Designing a nanobody against a Pseudomonas DUF3085 protein

An arginine sits on a strand of this target, just past a tiny glycine-alanine loop. Such a residue can offer a partner a positive charge, a long greasy stem and a backbone able to form hydrogen bonds. This one belongs to a DUF3085 domain-containing protein from Pseudomonas.

The target sequence: MKLEAENSPVVVGVNQAQIIKTLKKLKSYGPSSFACITDDEGNYVQVAGGRFTCFIERYDAKSKKLFRGYHSNSSTNFEDGSLLSFGAGRVPLKKDEWFNIDDVIEVFSLFNQNQSLPATVYWREINILSQSDG

The starting binder, a 122-residue nanobody: QVQLVESGGGMVQPGGSLRLSCAASGFTFDYYPMSWVRRAPGKGPEWVSTIIASGGKTYYADSVKGRFTISRDNAKNTLYLQMNSLKPEDTALYYCARSIFLKGKHPLFDHWGQGTQVTVSS

Modelled complex:
């Protein structure tokens, strides 16, 4: 398992305390606004945004599919299409795709333990181009 | 409908320069990181460079660092690649790609154009 974050060194063999420290520093306006945890097979979970306003994605290396996380308990402060700004750009999100960082810490922690992700988080496929197409 | 149209390719001798352009339409250009990807004859796609939505930070493949410069003009919805000190190994079809998330050297893309051919031969 490795943990990567914006403007931070890569952490190999990451533990729970390092996950919490990294994710609690996230702020949409930076200097750290996204993070990713990757296993040895190339599967990953990533987060972008800040403490109360972030989204998560999951990549399955075998199927080469990307999924956007959503949940029934999401903050509904925003309409569908509301923008999340972070260091790489802006992303329009559906109203059910907004998370707080404490929910994301649970997702990263379970991923790091090779355990099933929370049953309260659902996954919507995002269309991507194959890395080998072209 | 997302459209990306590359231009500026051509034939050039080793050591020469070219500037590629990509005209973007059908989406809000300044929301997305943008990338150049190339496909050499008989090979799969190779990531070349990425620029974040604001234009404030750039990333390059090791093979092009110091020779290529990615830039964008968000007012004109245009992405650029300045290619200097060109080598025969740079011969490829170059694609402008819309990135959907930045992960170091391995961005993911949801759209790219038809490409523009760059040929470097002596």
């Amino acid at each position: 398992m490795k943990l990567e974050a914006e403007n931070s060194p890569v952490v190999v063999g990451v533990n729970q305390a390092q996950i919490i420290k990294t994710l609690k520093k996230l702020k949409s306006y930076g200097p750290s606004s996204f993070a990713c945890i990757t296993d040895d097979e190339g599967n990953y979970v990533q987060v972008a945004g800040g403490r109360f306003t972030c989204f998560i994605e999951r990549y399955d290396a075998k199927s080469k599919k990307l999924f956007r996380g959503y949940h029934s308990n999401s903050s509904t402060n925003f309409e569908d299409g509301s923008l999340l700004s972070f260091g790489a750009g802006r992303v329009p999100l559906k109203k059910d795709e907004w998370f707080n960082i404490d929910d994301v810490i649970e997702v990263f922690s379970l991923f790091n333990q090779n355990q099933s992700l929370p049953a309260t988080v659902y996954w919507r496929e995002i269309n991507i181009l194959s890395q080998s197409d072209g | 409908q997302v459209q990306l149209v590359e231009s500026g390719g051509g034939m050039v001798q080793p050591g020469g320069s070219l500037r590629l352009s990509c005209a973007a339409s059908g989406f809000t250009f300044d929301y997305y990181p943008m990338s150049w990807v190339r496909r050499a004859p008989g090979k799969g796609p190779e990531w070349v460079s990425t620029i974040i939505a604001s234009g404030g930070k750039t990333y390059y493949a090791d093979s092009v660092k110091g020779r290529f410069t990615i830039s964008r003009d968000n007012a004109k919805n245009t992405l650029y690649l300045q290619m200097n000190s060109l080598k025969p190994e740079d011969t490829a079809l170059y694609y402008c790609a819309r990135s959907i998330f930045l992960k170091g050297k391995h961005p993911l893309f949801d759209h790219w154009g038809q490409g523009t051919q760059v040929t470097v031969s002596s």

All structures and outcomes here were computed rather than measured, and real binding may differ. Residues are numbered sequentially along each chain, without an antibody scheme. Each design was made from the current lead, initially the starting nanobody, which could not be placed on the target with confidence.

The first design made Tyr31Gln in CDR1, the first of the binder's three recognition loops. The substitution was predicted to weaken binding. Neither version had a reliable pose, so contacts could not explain why.

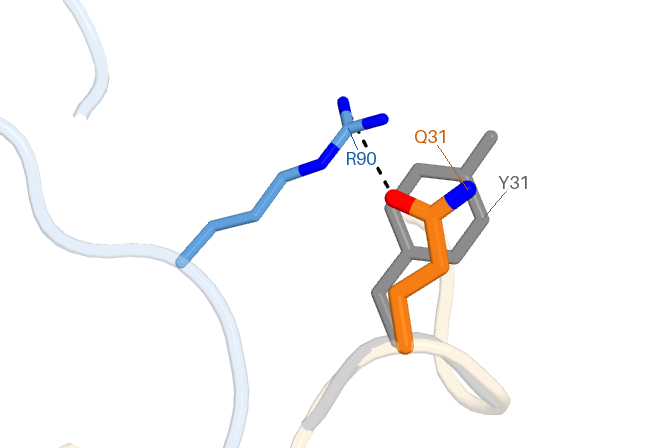
Tyr31Gln near target Arg90, with the old side chain gray, the new one orange and target residues blue. These views use one predicted model apiece and draw its polar contacts as dashes; some don't hold up in repeat predictions, and the text doesn't count them.

Leu102Asp/Lys103Thr changed two CDR3 neighbors with no established contacts. The variant seemed, in the prediction, to bind less strongly than the current lead. It also lacked a dependable pose, leaving the loss of a hydrophobe and the shift toward negative charge as possible causes.

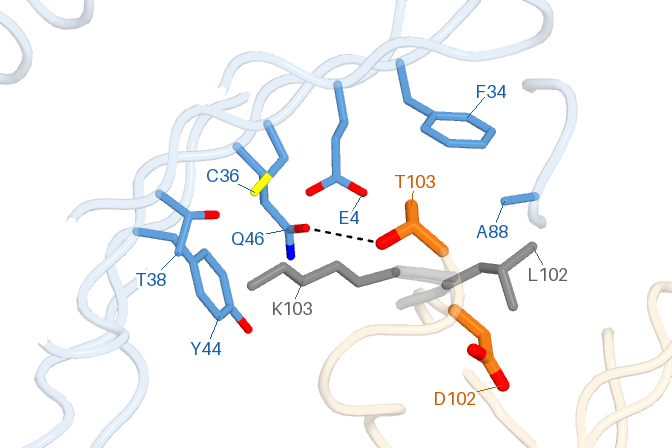
Leu102Asp/Lys103Thr with target residues including Glu4, Phe34, Thr38 and Gln46.

Phe101Ile exchanged a CDR3 ring, its partners unknown, for a branched side chain. The modelled complex seemed more loosely bound. Its geometry was too uncertain to suggest a reason.

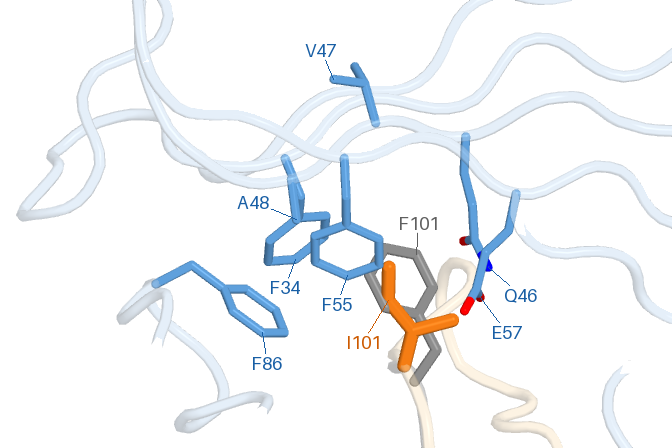
Phe101Ile among target residues including Phe34, Phe55 and Phe86.

Ile52Thr/Phe101Glu/Asp110Tyr altered one CDR2 and two CDR3 residues, again without known partners. Together they weakened predicted binding. No clear pose emerged, and the starting sequence remained the current lead.

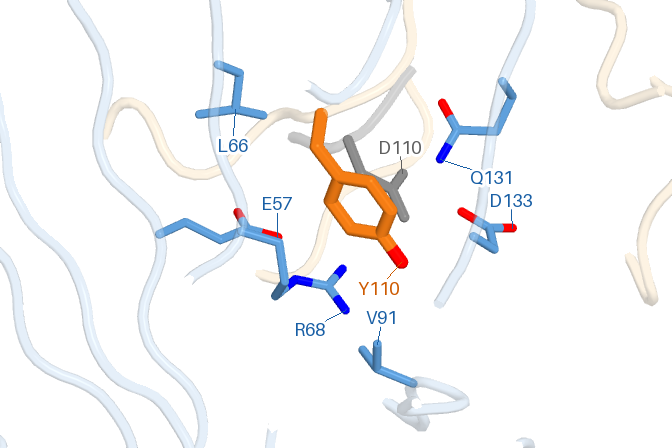
Asp110Tyr with target residues including Glu57, Leu66 and Arg68.

Tyr31Trp/Ile52Asn/Ile100His changed one residue in each loop of the still unplaced binder. This variant was predicted to bind far more strongly, and it became the current lead. In the pose that now appeared, Trp31 lay against target Leu83, Arg90 and Pro92, its backbone hydrogen bonded to that of Arg90, the arginine beside the small loop. Asn52 bonded to the backbone of target Gly87 and touched Ala88, while His100 bonded to target Glu57 and rested on Leu66. A broad ring and directional polar groups plausibly fixed the orientation, though no substitution could be credited alone.

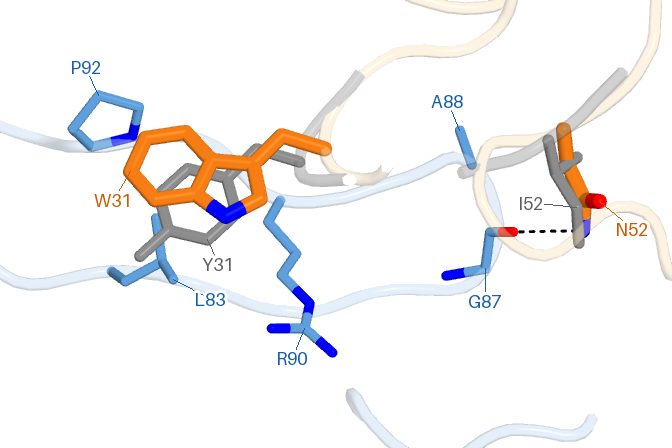
Tyr31Trp/Ile52Asn with target Leu83, Gly87, Ala88, Arg90 and Pro92.

Lys57Gln/His100Tyr replaced the binder's hydrogen bond partners for target Asn7 and Glu57, in CDR2 and CDR3 respectively. The computed complex seemed much more loosely bound. The pose became uncertain again, perhaps because one or both of those bonds had helped to hold it.

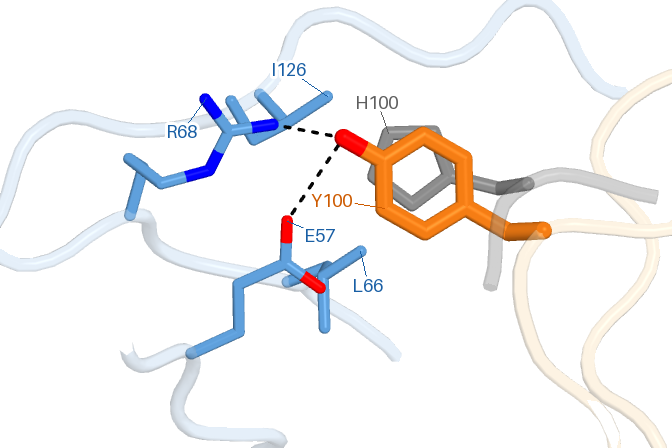
His100Tyr with target Glu57, Leu66, Arg68 and Ile126.

Next came Asn52Asp/Phe101Pro/His111Trp. Asn52 had held the target's small loop, Phe101 had nestled among target Phe34, Gln46, Ala48, Phe55 and Phe86, and His111 had grazed target Leu129. The substitutions were expected to weaken binding greatly. No trustworthy pose remained. Proline may have distorted CDR3 while removing its ring, and aspartate lacks the hydrogen bond donor of asparagine.

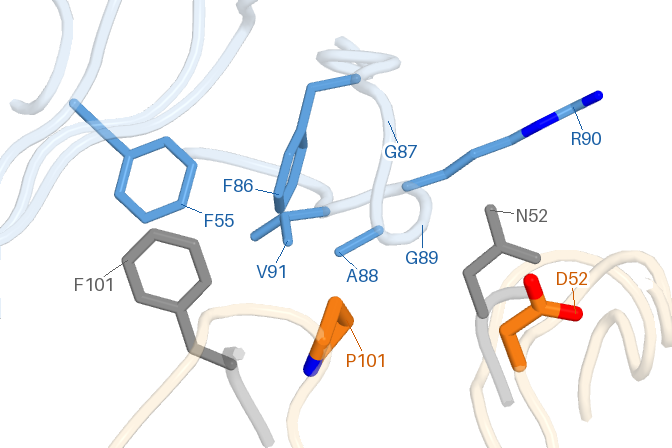
Asn52Asp/Phe101Pro with target residues including Phe55, Phe86, Gly87 and Ala88.

Phe101Met/Leu102Ile replaced the same ring and its neighbor, which had touched target Phe34 and Ala88. The variant was predicted to bind about as strongly as the current lead, and was not kept. Met101 met target Phe86 and Val91, while Ile102 took over Gln46, Ala48, Phe55 and Phe86. Elsewhere, contacts with target Thr38, Gln131 and Asp133 disappeared. The aromatic patch apparently accepted other hydrophobic shapes.

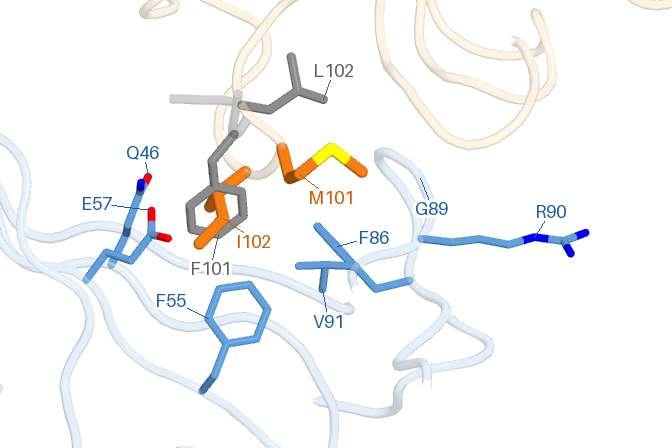
Phe101Met/Leu102Ile with target residues including Gln46, Phe55, Phe86 and Val91.

Thr28Pro/Lys105Ser changed a CDR1 and a CDR3 residue, neither in consistent contact with the target. The modelled complex seemed more tightly bound, and both were carried forward. The new residues made no lasting contact either, but binder Phe101 shifted from target Gln46 and Ala48 toward Val91. An indirect effect on loop shape was possible, although the contacts did not really explain the gain.

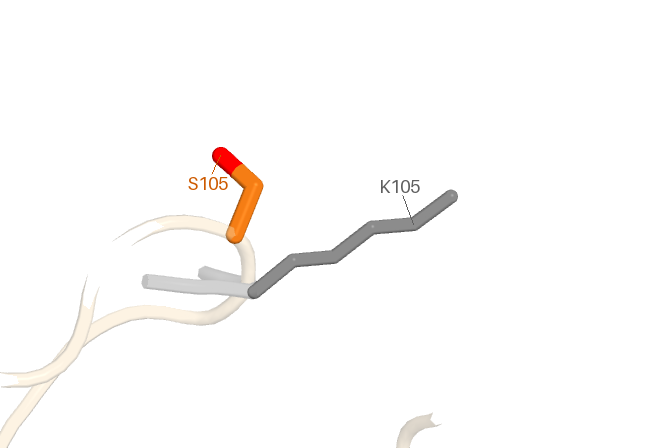
Lys105Ser, with no target residue close enough to draw.

Trp31Tyr/Asn52Ile/His100Ile restored the original residues opposite the target's Arg90 strand, small loop and Glu57. The reversion sharply weakened predicted binding. Tyr31 kept target Leu83 and Arg90 but missed Pro92. Ile52 still touched target Ala88, and Ile100 met target Leu66, Ile126 and Ile128, but the hydrogen bonds to Gly87 and Glu57 were gone. Greasy contact alone seemed a poor replacement for the larger ring and the polar pairings.

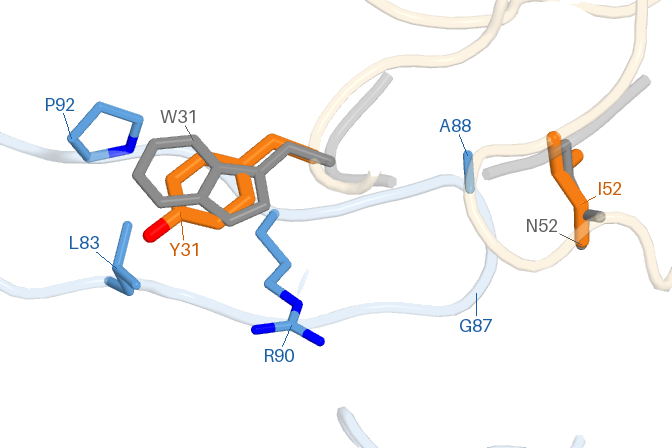
Trp31Tyr/Asn52Ile with target Leu83, Gly87, Ala88, Arg90 and Pro92.

Trp31Tyr/His106Phe/Leu108Phe replaced the tryptophan on the Arg90 strand, a CDR3 histidine without a regular partner, and a leucine lying among target Tyr59, Leu66, Ile128 and Gln131. The variant was computed to bind far less strongly than the current lead. Tyr31 again fell short of target Pro92. Phe106 reached target Gln131, while Phe108 kept only Ile128 of the leucine's partners and added Tyr44. Either the smaller ring at 31 or a poorer fit at 108 could have contributed.

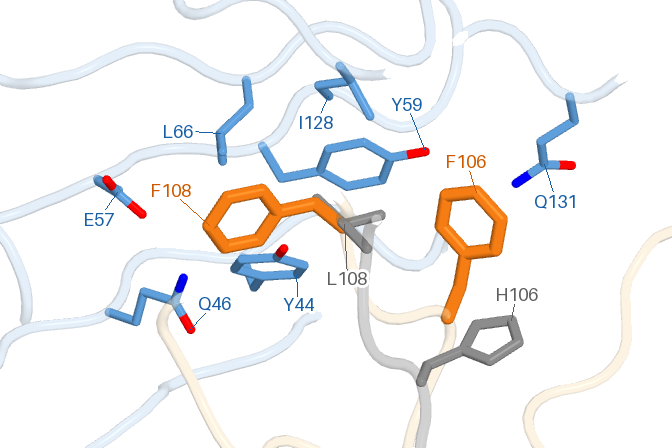
His106Phe/Leu108Phe with target residues including Tyr44, Tyr59, Ile128 and Gln131.

His100Tyr changed only the residue that bonded to target Glu57 and leaned on Leu66. The predicted complex seemed far more loosely bound. The binder could no longer be placed reliably, so this substitution sufficed to upset the pose without Lys57Gln. Tyrosine can donate a hydrogen bond too, but it was probably too long to do so here.

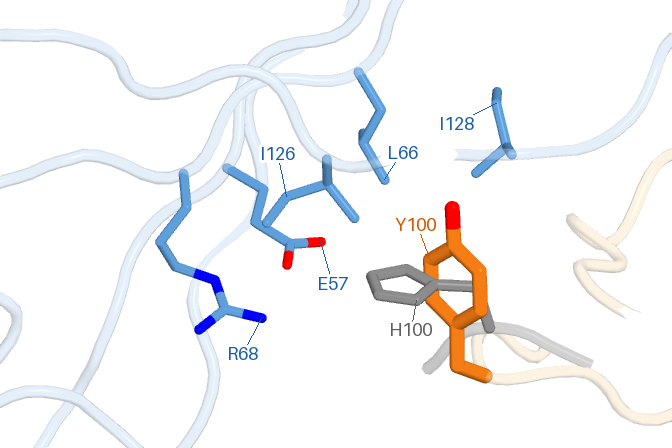
His100Tyr beside target Glu57, Leu66, Arg68, Ile126 and Ile128.

In Pro33Tyr/Leu102Tyr/Leu108Lys, the outgoing proline had brushed target Ala88, Leu102 had touched target Gln46, and Leu108 had occupied the target patch around Tyr59 and Ile128. These substitutions were predicted to weaken binding severely. No convincing pose survived. The tyrosines may have crowded the interface, or the lysine may have put a charge on a largely nonpolar surface.

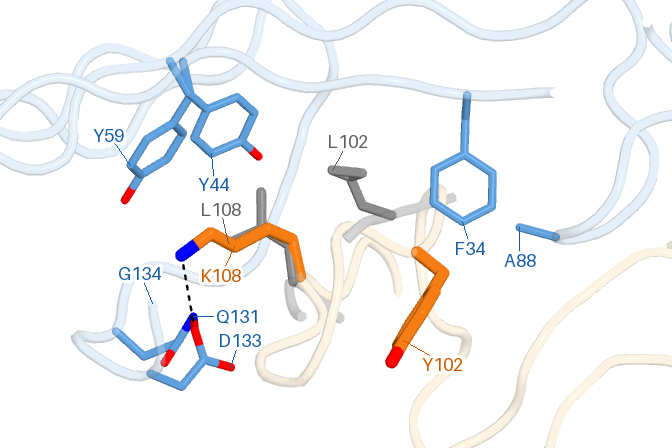
Leu102Tyr/Leu108Lys with target residues including Phe34, Tyr44, Tyr59 and Gln131.

Gly104Leu added a side chain at a CDR3 position with no persistent target contact. The variant was expected to bind more strongly than the current lead, and replaced it. Leu104 settled against target Ala88, probably helping by covering more of the small loop's nonpolar surface. Replacing glycine may also have steadied CDR3.

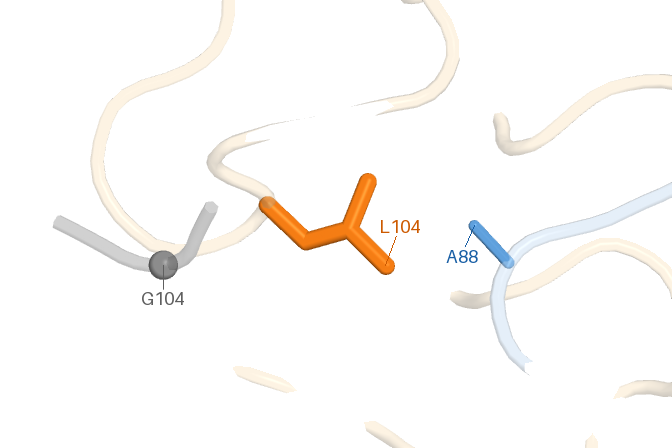
Gly104Leu next to target Ala88.

Trp31Gln/Leu104Val/Phe109Asn changed that leucine, the tryptophan over target Leu83, Arg90 and Pro92, and a CDR3 residue whose backbone paired with target Leu129. The modelled complex seemed much more loosely bound. Gln31 lost target Pro92, Val104 left target Ala88 and only skimmed Glu4 and Phe34, and Asn109 bonded to target Gln131 instead. Binder Lys103 also lost its salt bridge to target Glu4 and its hydrogen bond to Thr38, so the cost was probably spread over several positions.

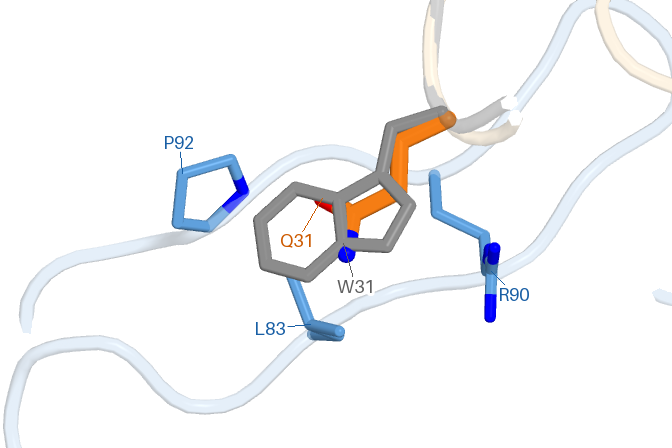
Trp31Gln with target Leu83, Arg90 and Pro92.

Asn52Tyr/Leu108Met replaced the asparagine bonded to target Gly87 and the leucine on target Tyr59, Leu66, Ile128 and Gln131. The pair weakened computed binding. Tyr52 bonded to target Glu6 and touched Phe34, Gly87 and Ala88, but the bond to the Gly87 backbone vanished, as did binder Leu104's contact with Ala88. Met108 traded target Leu66 and Gln131 for Tyr44. The new contacts were apparently worth less than those they displaced.

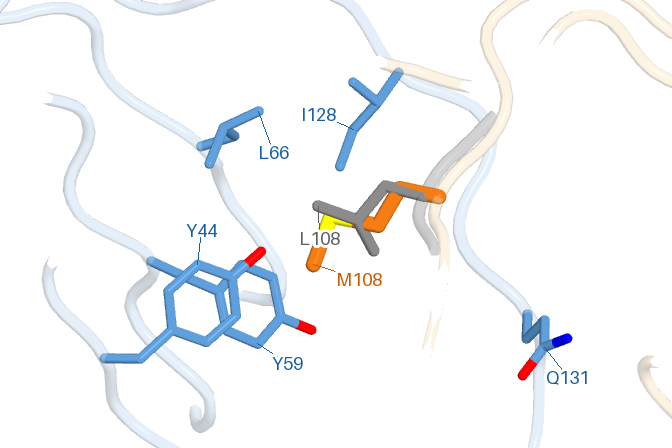
Leu108Met with target Tyr44, Tyr59, Leu66, Ile128 and Gln131.

Trp31Lys/Phe101Val/Asp110Tyr replaced both rings on the Arg90 strand, where Phe101 by now touched target Phe86, Gly89, Arg90 and Val91, and an aspartate lightly touching target Asn127 through Leu129. The variant was predicted to bind far less strongly than the current lead. Its placement was unresolved. Losing both rings was a plausible cause, as was putting a lysine near the target's arginine.

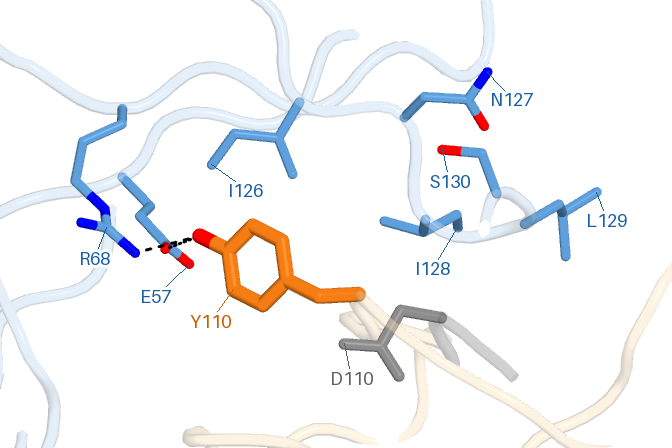
Asp110Tyr with target residues including Arg68, Asn127, Ile128 and Leu129.

Trp31Val changed just the residue spanning target Leu83, Arg90 and Pro92. The computed complex seemed far more loosely bound. Val31 kept the backbone hydrogen bond and packing with Arg90 but reached neither Leu83 nor Pro92. This suggested that tryptophan's breadth mattered, consistent with tyrosine and glutamine also missing Pro92.

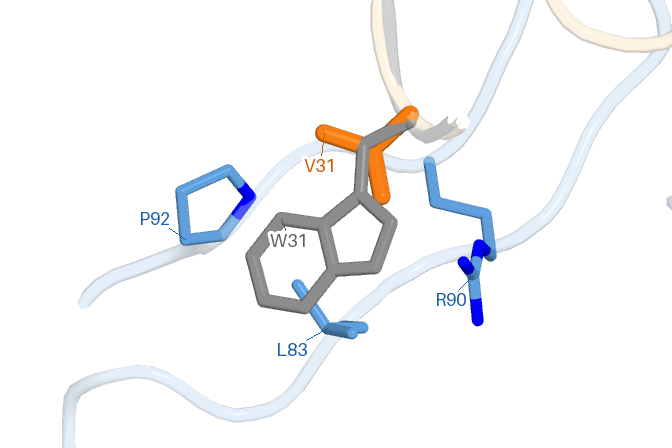
Trp31Val with target Leu83, Arg90 and Pro92.

The best design overall was the one completed by Gly104Leu, carrying Thr28Pro/Tyr31Trp/Ile52Asn/Ile100His/Gly104Leu/Lys105Ser. It was predicted to bind far better than the start, with moderate confidence in its interface.

Its sequence: QVQLVESGGGMVQPGGSLRLSCAASGFPFDWYPMSWVRRAPGKGPEWVSTINASGGKTYYADSVKGRFTISRDNAKNTLYLQMNSLKPEDTALYYCARSHFLKLSHPLFDHWGQGTQVTVSS

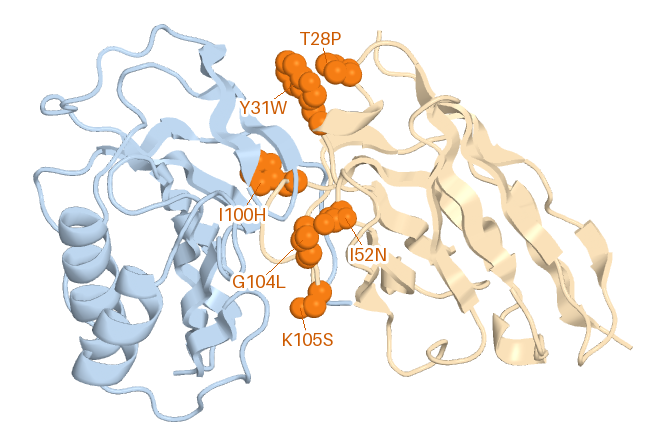
The whole final complex, with the target pale blue, the binder pale orange and side chains that differ from the start as orange spheres.

Along the target's Arg90 strand, the predictions favored tryptophan at binder position 31, broad enough to span Leu83 to Pro92, with binder Asp30 forming a salt bridge to the arginine. At the target's Gly87-Ala88 loop they favored a compact hydrogen bond donor at 52 and leucine at 104, alongside a backbone bond from binder Ala53. Binder Lys57 reached target Asn7.

In CDR3, they favored histidine at 100 facing target Glu57, and hydrophobic residues at 101 and 102 over target Phe34, Phe55, Phe86 and Val91, with some freedom of shape. Lys103 paired with target Glu4, Leu108 fitted among target Tyr59, Leu66 and Ile128, and the Phe109 backbone and framework Trp112 held target Leu129.

The clearest things to avoid, by these predictions, were a smaller residue at 31 and tyrosine at 100, each supported by a single substitution. Replacing Asn52 or Leu108, or putting acidic residues at 101 or 102 or proline at 101, also fared poorly, though only ever in combination with other changes.